The target is a contact-dependent growth inhibition system immunity protein from Sphaerotilaceae, or possibly one domain of it: MNTSRTLEQLEGHPWPPPPSDATPLMARCHALRKVPIATLSAGDCRLLIGQDVGARHLVPLALNFAEAEPLLDSDYYPGDLLLSLLGVGAEYWSQHRDQYRRLLAVARQAKSALAQAHEPFSSDRKLRKEIDAFLAQDTAA

The starting design is a 79-residue helical minibinder: RLAELLIELKFAQNADEFENVYFALQHEFYDIVKNGYGFLQGLFEEFEEAFEAYEENGDWEEAQEIIVIIIEELIEILQ

Modelled complex:
Amino acid sequence: MNTSRTLEQLEGHPWPPPPSDATPLMARCHALRKVPIATLSAGDCRLLIGQDVGARHLVPLALNFAEAEPLLDSDYYPGDLLLSLLGVGAEYWSQHRDQYRRLLAVARQAKSALAQAHEPFSSDRKLRKEIDAFLAQDTAA
Amino acid sequence: RLAELLIELKFAQNADEFENVYFALQHEFYDIVKNGYGFLQGLFEEFEEAFEAYEENGDWEEAQEIIVIIIEELIEILQ
């Protein structure tokens, strides 16, 4: 992977300028496409992957962050990066089996940590649901 | 932090964006209540009830409107 390149360079297609009424989130996505991917933070990865912007280039980087801390709070809430990763479509994982196995390990660690959580956060409830759905997937096709 | 999240909440364009901002706000509000602002427990429950209603009916835009008002009130109280 060439970490000195931007998503714009890797995808080979510049986006038009953001519309005048672009939300702050979309304006940030536009800006981040022009930054070398090596400089992206965990929160940048969370945002871009969640918006399906350059996800195939960013998932390996996001997995590095999530393997170090499965319930990492990248800038919103504990587990926000993991939740974005769990939202990546099954087609991606079918094409990247090694990365899929990495996410399985992270999800299992996160499930164990969440079993000890006592506070009734809605994010934890969402994470448990999405982790269970992900782990229940049968890849024996 | 609350002021930044309020802006993001107001500009949410879909249920996923709304949910992510709500999750961040819930963690912040919970910490505020637990760190000496226990008198805000009722307002916190109203905040959570709005999200629970969205979970039942799917109307994230109605929940957004209610929660914006609650968070604006929270910010005013904390000034």

The site includes a target loop carrying Tyr76, Tyr77 and Pro78, and a stretch running from Glu119 through Phe121, Ser122 and Ser123 to the basic Arg125 and Lys126. Target Thr23, Pro24 and Leu25 form another patch. The binder presents mainly helix 2, flanked by helices 1 and 3. All structures here are models, and their binding effects are predicted, not measured.

## Trial 1

Phe23Tyr/Gly42Asp/Glu76Ser changes a helix 2 ring lying against target Tyr77, Ser122, Ser123 and Lys126, plus two positions off the interface. Predicted binding is essentially unaffected, and the starting design remains the current lead. Tyrosine keeps the same partners, so the site seems to have room for its hydroxyl.

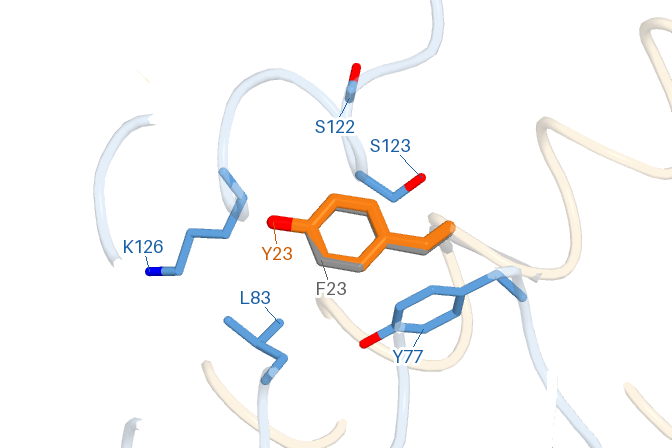
Phe23Tyr among target Tyr77, Ser122, Ser123 and Lys126, with the old side chain gray, the new one orange and the target's residues blue. Each close-up shows one of several predicted models, with close polar atoms joined by dashes; a bond that most other predictions lack is treated as absent in the text.

## Trial 2

In Arg1Met/Glu8Leu/Phe51Leu, Arg1 starts out hydrogen-bonded to the target's Asp75 backbone, Glu8 to its Tyr76, and Phe51 rests on its Ser122. Together these substitutions impair predicted binding. Both hydrogen bonds go, Leu8 merely leans on Tyr76, and Leu51 hardly reaches Ser122. Any of these losses could be responsible.

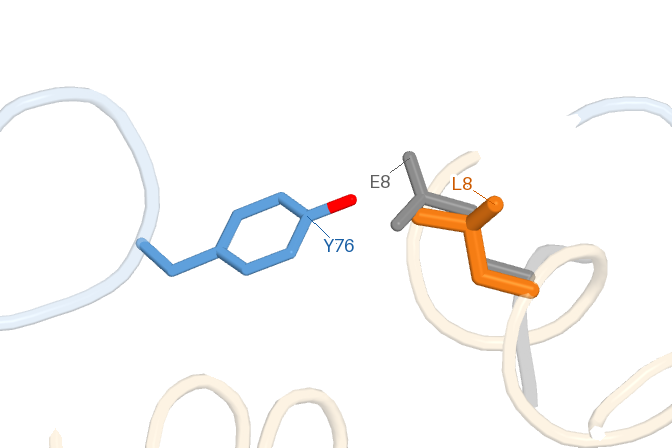
Glu8Leu beside target Tyr76.

## Trial 3

Phe23Tyr/Gln26Glu/Glu28Ala revisits the ring and alters Gln26, which touches target Phe121 and hydrogen-bonds to the Ser122 backbone. Glu28 has no steady partner. This variant is predicted to bind more tightly and becomes the current lead. Glu26 keeps the glutamine's contacts and adds packing and a further hydrogen bond with Ser122. Since Tyr23 made no evident difference before, the carboxylate is the likeliest cause, though Ala28 may contribute.

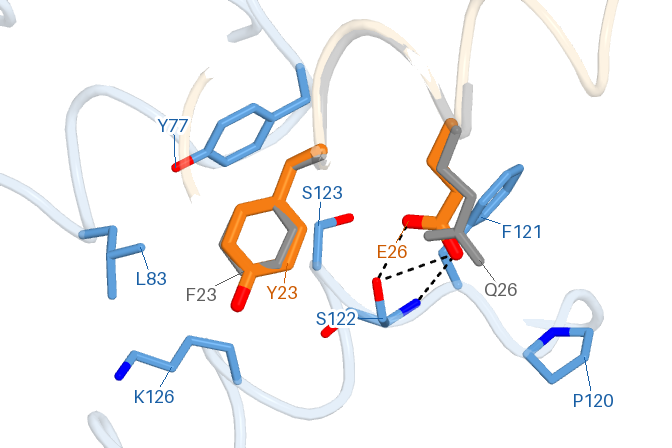
Phe23Tyr and Gln26Glu near target Tyr77, Phe121, Ser122 and Lys126.

## Trial 4

Gln13Lys/Asn20Leu/Tyr22Leu replaces a loop residue touching target Thr23, an asparagine that contacts Tyr76 and hydrogen-bonds to Tyr77, and a tyrosine grazing Ser122. In the modelled complex, the variant binds far less favorably than the current lead. Leu20 cannot hydrogen-bond to Tyr77, and binder Glu8, Phe11 and Glu19 lose their usual interactions. The interface appears to shift, and new salt bridges, including Lys13 to target Asp21, do not compensate.

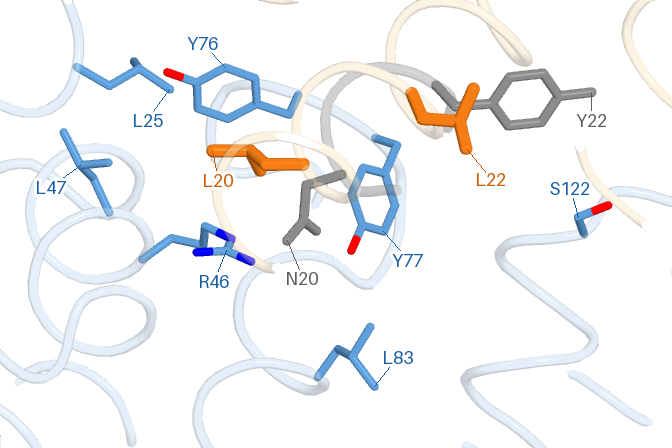
Asn20Leu and Tyr22Leu with target Arg46, Tyr76, Tyr77 and Ser122.

## Trial 5

Phe11Thr/Ala24Leu/Glu26Tyr alters the residues facing target Pro24, Tyr76 and Phe121/Ser122, respectively. Predicted binding suffers badly, and no reliable docking emerges. Larger side chains at 24 and 26 may crowd the interface, but there are no contacts to confirm this.

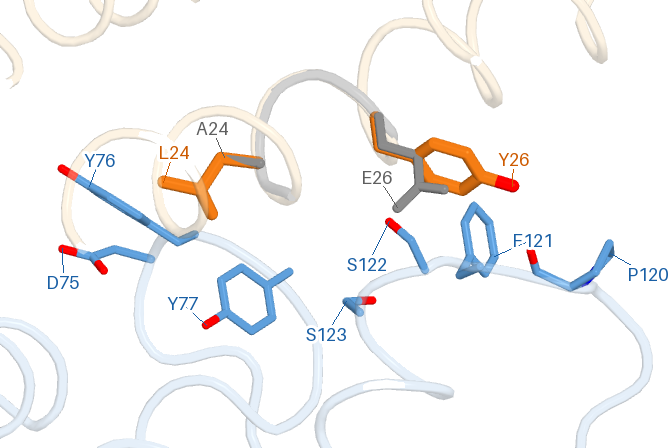
Glu26Tyr and Ala24Leu laid onto the current lead's pose, near target Tyr76, Phe121 and Ser122.

## Trial 6

In Phe11Asn/Tyr30Asn/Glu55Tyr, Phe11 lies on target Pro24, Tyr30 covers Phe121 and hydrogen-bonds to Glu119, and Glu55 pairs with Arg125. The combination weakens predicted binding. Asn11 only brushes Pro24, Asn30 loses Glu119, and Tyr55 offers packing in place of a salt bridge. Binder Glu52 takes over Arg125, apparently without making up for these losses.

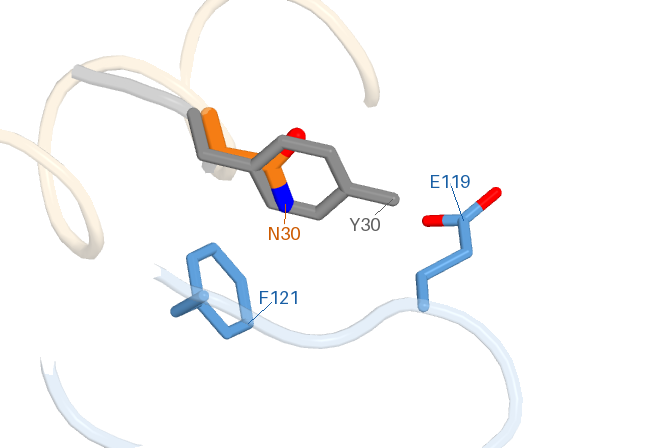
Tyr30Asn beside target Glu119 and Phe121.

## Trial 7

Glu49Gly/Glu65Lys/Glu73Lys replaces three acids in helices 3 and 4, none in steady contact with the target. The variant is expected to bind about as tightly as the current lead, which stays. The new residues also make no steady contact, suggesting that charge matters little here.

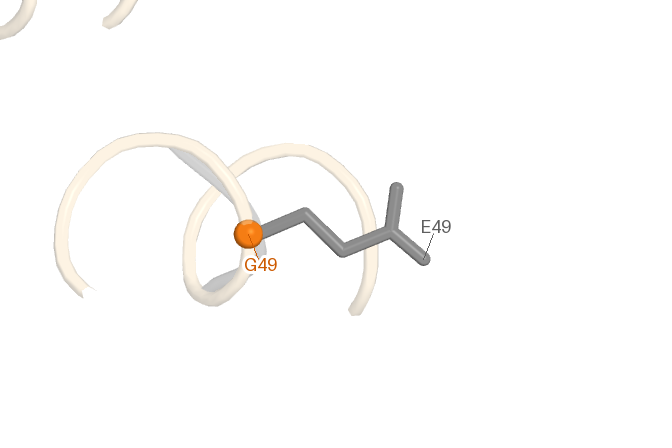
Glu49Gly, with no target residue close enough to draw.

## Trial 8

Ala15Pro/Tyr23Phe/Gly38Glu restores the original ring against target Tyr77, Ser122, Ser123 and Lys126, and changes two non-contacting positions. In the model it binds about as favorably as the current lead and is not kept. Phe23 has the same neighbors, again suggesting that the hydroxyl is optional.

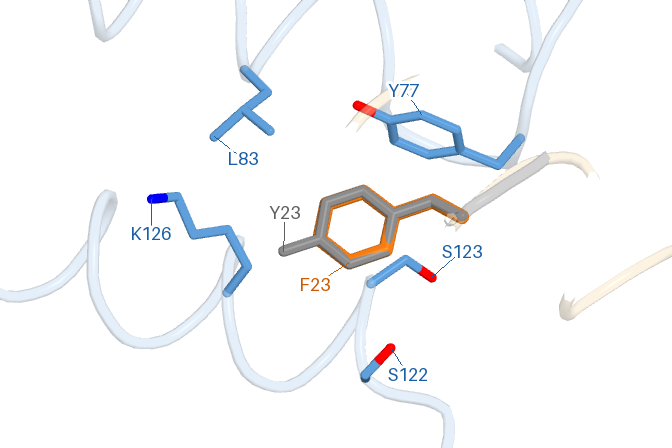
Tyr23Phe among target Tyr77, Ser122, Ser123 and Lys126.

## Trial 9

Arg1Glu/Glu8Gly/Glu17Asp changes the hydrogen-bond partners of target Asp75 and Tyr76, and a residue resting on Leu25. Predicted binding holds steady, and the current lead is unchanged. Both bonds vanish, but Asp17 finds target Gln51, binder Leu5 settles on Tyr76, and binder Gln13 hydrogen-bonds to Thr23. This edge seems adaptable, which casts more suspicion on Phe51Leu in trial 2.

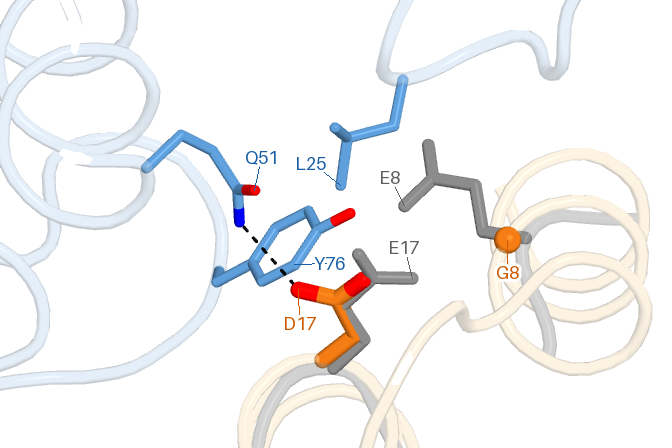
Glu17Asp and Glu8Gly with target Leu25, Gln51 and Tyr76.

## Trial 10

Asn20Leu/His27Leu/Tyr30Phe changes helix 2 residues that hydrogen-bond to target Tyr77, Ser123 and Glu119, respectively; His27 also lies against Tyr77, Pro78 and Phe121. These substitutions impair predicted binding. The packing largely survives while the hydrogen bonds disappear, so hydrophobic contact alone seems insufficient along this face.

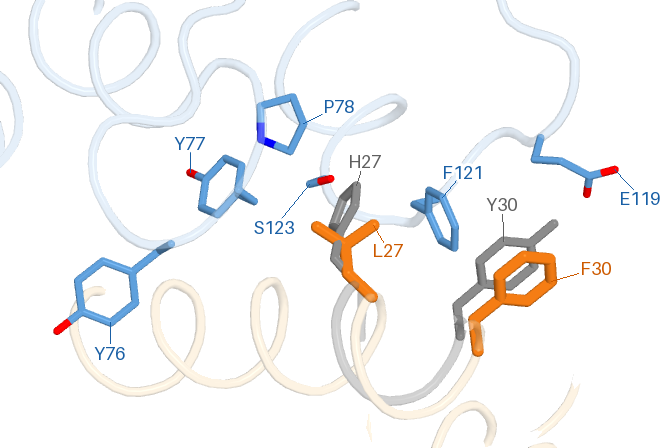
His27Leu and Tyr30Phe with target Tyr77, Glu119, Phe121 and Ser123.

## Trial 11

Phe11Asn/Tyr23Thr/Phe51Gln replaces the rings lying on target Pro24, between Tyr77 and Lys126, and on Ser122. The variant is predicted to bind far less tightly, with no dependable placement on the target. Losing so much aromatic surface is a plausible cause, though no single ring can be blamed.

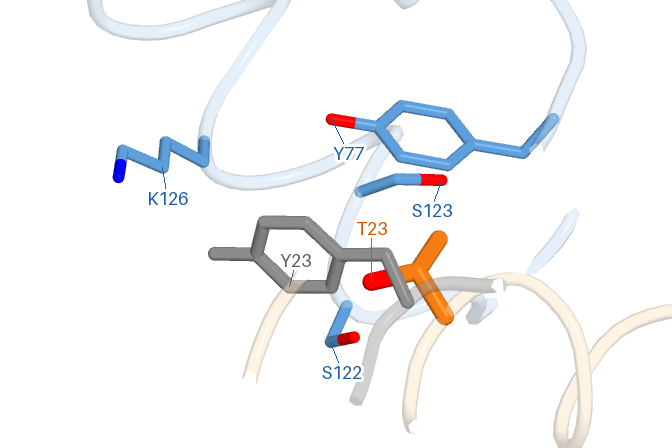
Tyr23Thr with target Tyr77, Ser122, Ser123 and Lys126.

## Trial 12

Arg1Ile/Gln13Thr/Tyr23Val alters the same central ring, along with the contacts to target Asp75 and Thr23. Modelled binding is far less favorable, again without a credible pose. Arg1 was dispensable in trial 9, so I suspect Val23: a short, branched side chain probably cannot span the space a ring fills.

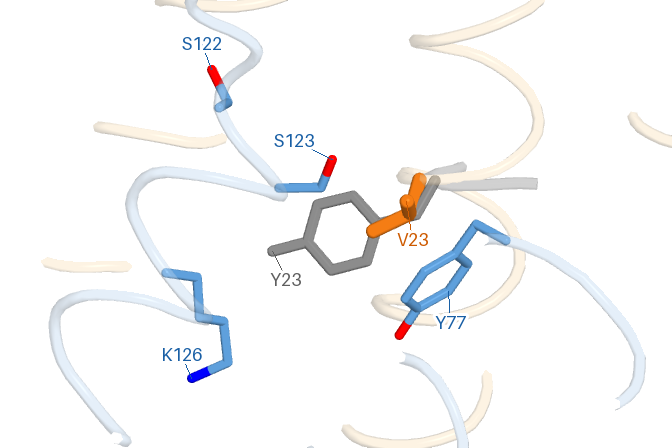
Tyr23Val with target Tyr77, Ser122, Ser123 and Lys126.

## Trial 13

Glu19Asn/Asn20Gln/Tyr23Phe changes the salt-bridge partner of target Lys126, the amide bonded to Tyr77, and the central ring. Predicted binding is much the same, so the current lead stands. The salt bridge goes at little apparent cost, while Gln20 keeps the Tyr77 hydrogen bond that leucine could not make.

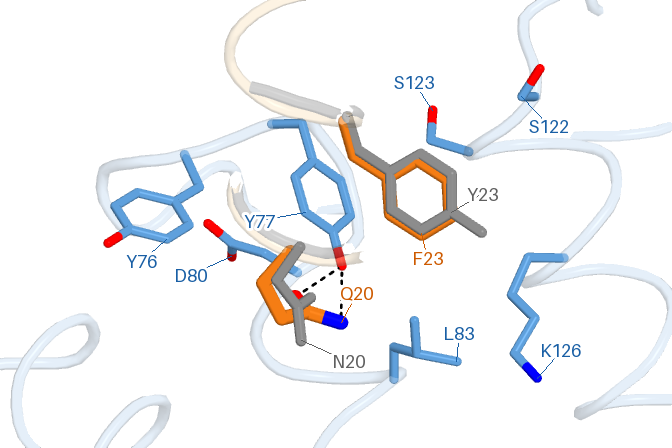
Tyr23Phe and Asn20Gln near target Tyr76, Tyr77 and Lys126.

## Trial 14

In Arg1Lys/Glu17Asp/Ala24Val, the outgoing residues touch target Asp75, Leu25 and Tyr76, respectively. The substitutions sharply impair predicted binding. Lys1 and Asp17 find no steady partner; Val24 still meets Tyr76, but helix 1 rearranges its contacts. Trial 9 tolerated changes at 1 and 17, so valine's extra bulk is the likely problem.

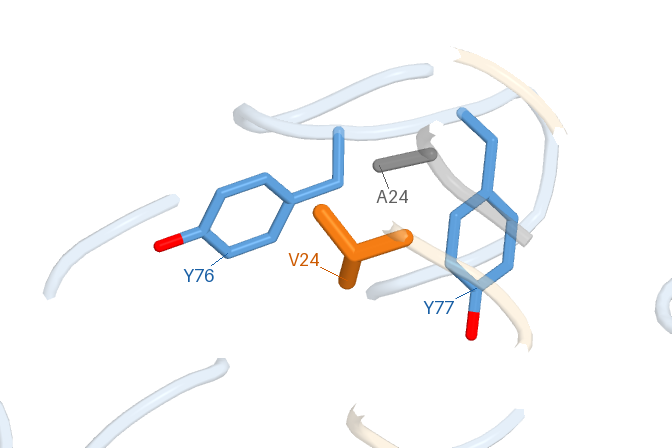
Ala24Val against target Tyr76 and Tyr77.

## Trial 15

Gln13Met/Ala24Asp/Glu26Lys changes the residues meeting target Thr23, Tyr76 and Phe121/Ser122. The variant is expected to bind far less tightly, and the model finds no convincing pose. Asp24 would press a charge against an aromatic ring, and Lys26 cannot accept hydrogen bonds as glutamate does; either might be responsible.

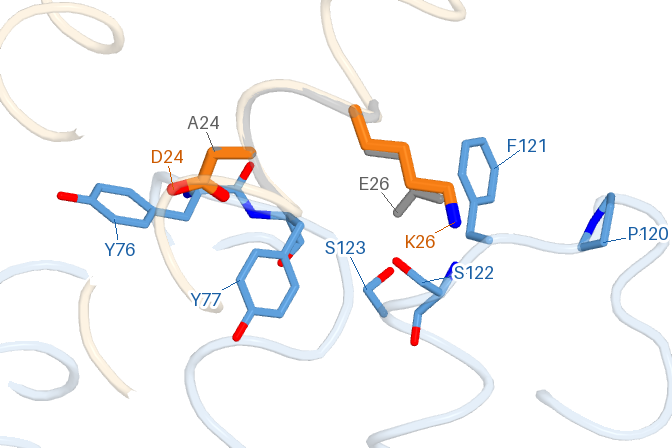
Glu26Lys and Ala24Asp laid onto the current lead's pose, near target Tyr76, Phe121 and Ser122.

## Trial 16

Glu48Arg/Ile67Ser/Ile69Gly changes one residue in helix 3 and two in helix 4, none with a steady target contact. In the modelled complex it binds more favorably and becomes the current lead. Arg48 forms a salt bridge with target Glu119, although binder Asn20 and Glu26 lose some packing. The new charge pair probably explains the gain, since Ser67 and Gly69 stay off the interface, but it is not tested separately.

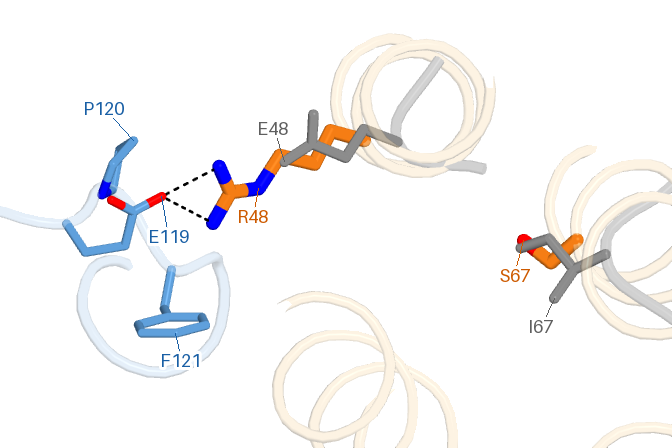
Glu48Arg and Ile67Ser, with target Glu119, Pro120 and Phe121.

## Trial 17

In Glu8Thr/Val21Ser/Glu55Arg, Glu8 hydrogen-bonds to target Tyr76, Val21 grazes that ring, and Glu55 pairs with Arg125. Predicted binding suffers. Thr8 scarcely reaches Tyr76, Ser21 loses touch, and Arg55 puts a positive charge beside Arg125. Exchanging attraction for repulsion is the most likely reason.

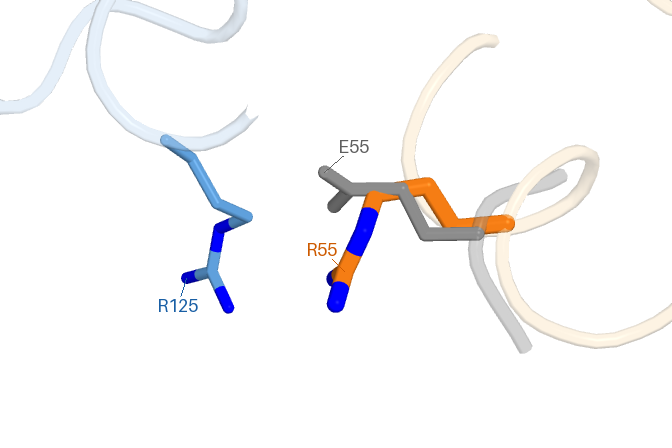
Glu55Arg beside target Arg125.

## Trial 18

Tyr22Thr/Tyr23Glu/Glu52Gln replaces the central ring and two residues that only skim target Ser122 and Arg125. Together they greatly weaken predicted binding. Glu23 gains a salt bridge to Lys126 but loses Ser122, and binder Arg48 parts from Glu119. A charge pair seems a poor replacement for the ring's broad packing.

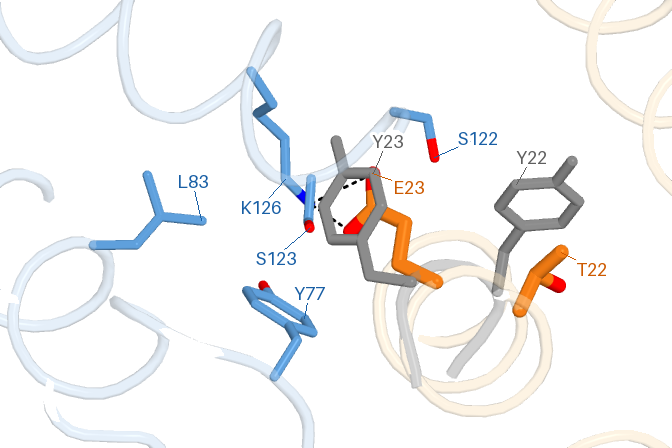
Tyr23Glu and Tyr22Thr near target Tyr77, Ser122 and Lys126.

## What the target wants

The best design, from trial 16, carries Phe23Tyr/Gln26Glu/Glu28Ala/Glu48Arg/Ile67Ser/Ile69Gly. It has a confidently modelled interface and is predicted to bind better than the start: RLAELLIELKFAQNADEFENVYYALEHAFYDIVKNGYGFLQGLFEEFREAFEAYEENGDWEEAQEISVGIIEELIEILQ

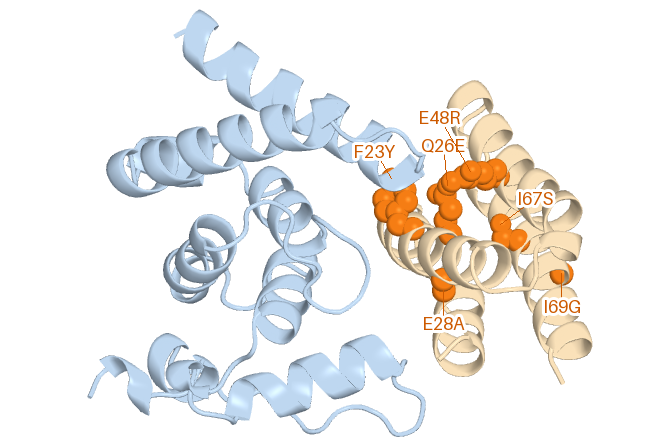
The final complex, with the target pale blue, the binder pale orange and side chains that differ from the start as orange spheres.

Because substitutions came in groups, each positional preference is an inference. The predictions favor an interface carried by binder helix 2: an aromatic ring, Phe or Tyr, at 23; a small alanine at 24 against target Tyr76; and an amide, Asn or Gln, at 20 to bond with Tyr77. They also favor Glu26 bonding to target Ser122, His27 bonding to Ser123, and Tyr30 covering Glu119 and Phe121.

On helix 3, they favor Phe51 against target Ser122 and complementary charges, with Arg48 facing Glu119 and Glu55 facing Arg125. Binder positions 1, 8, 17 and 19 look more forgiving. The changes to avoid, by these predictions, are losing the ring at 23, adding bulk or charge at 24, making the hydrogen-bonding residues of helix 2 purely hydrophobic, and placing a positive charge beside target Arg125.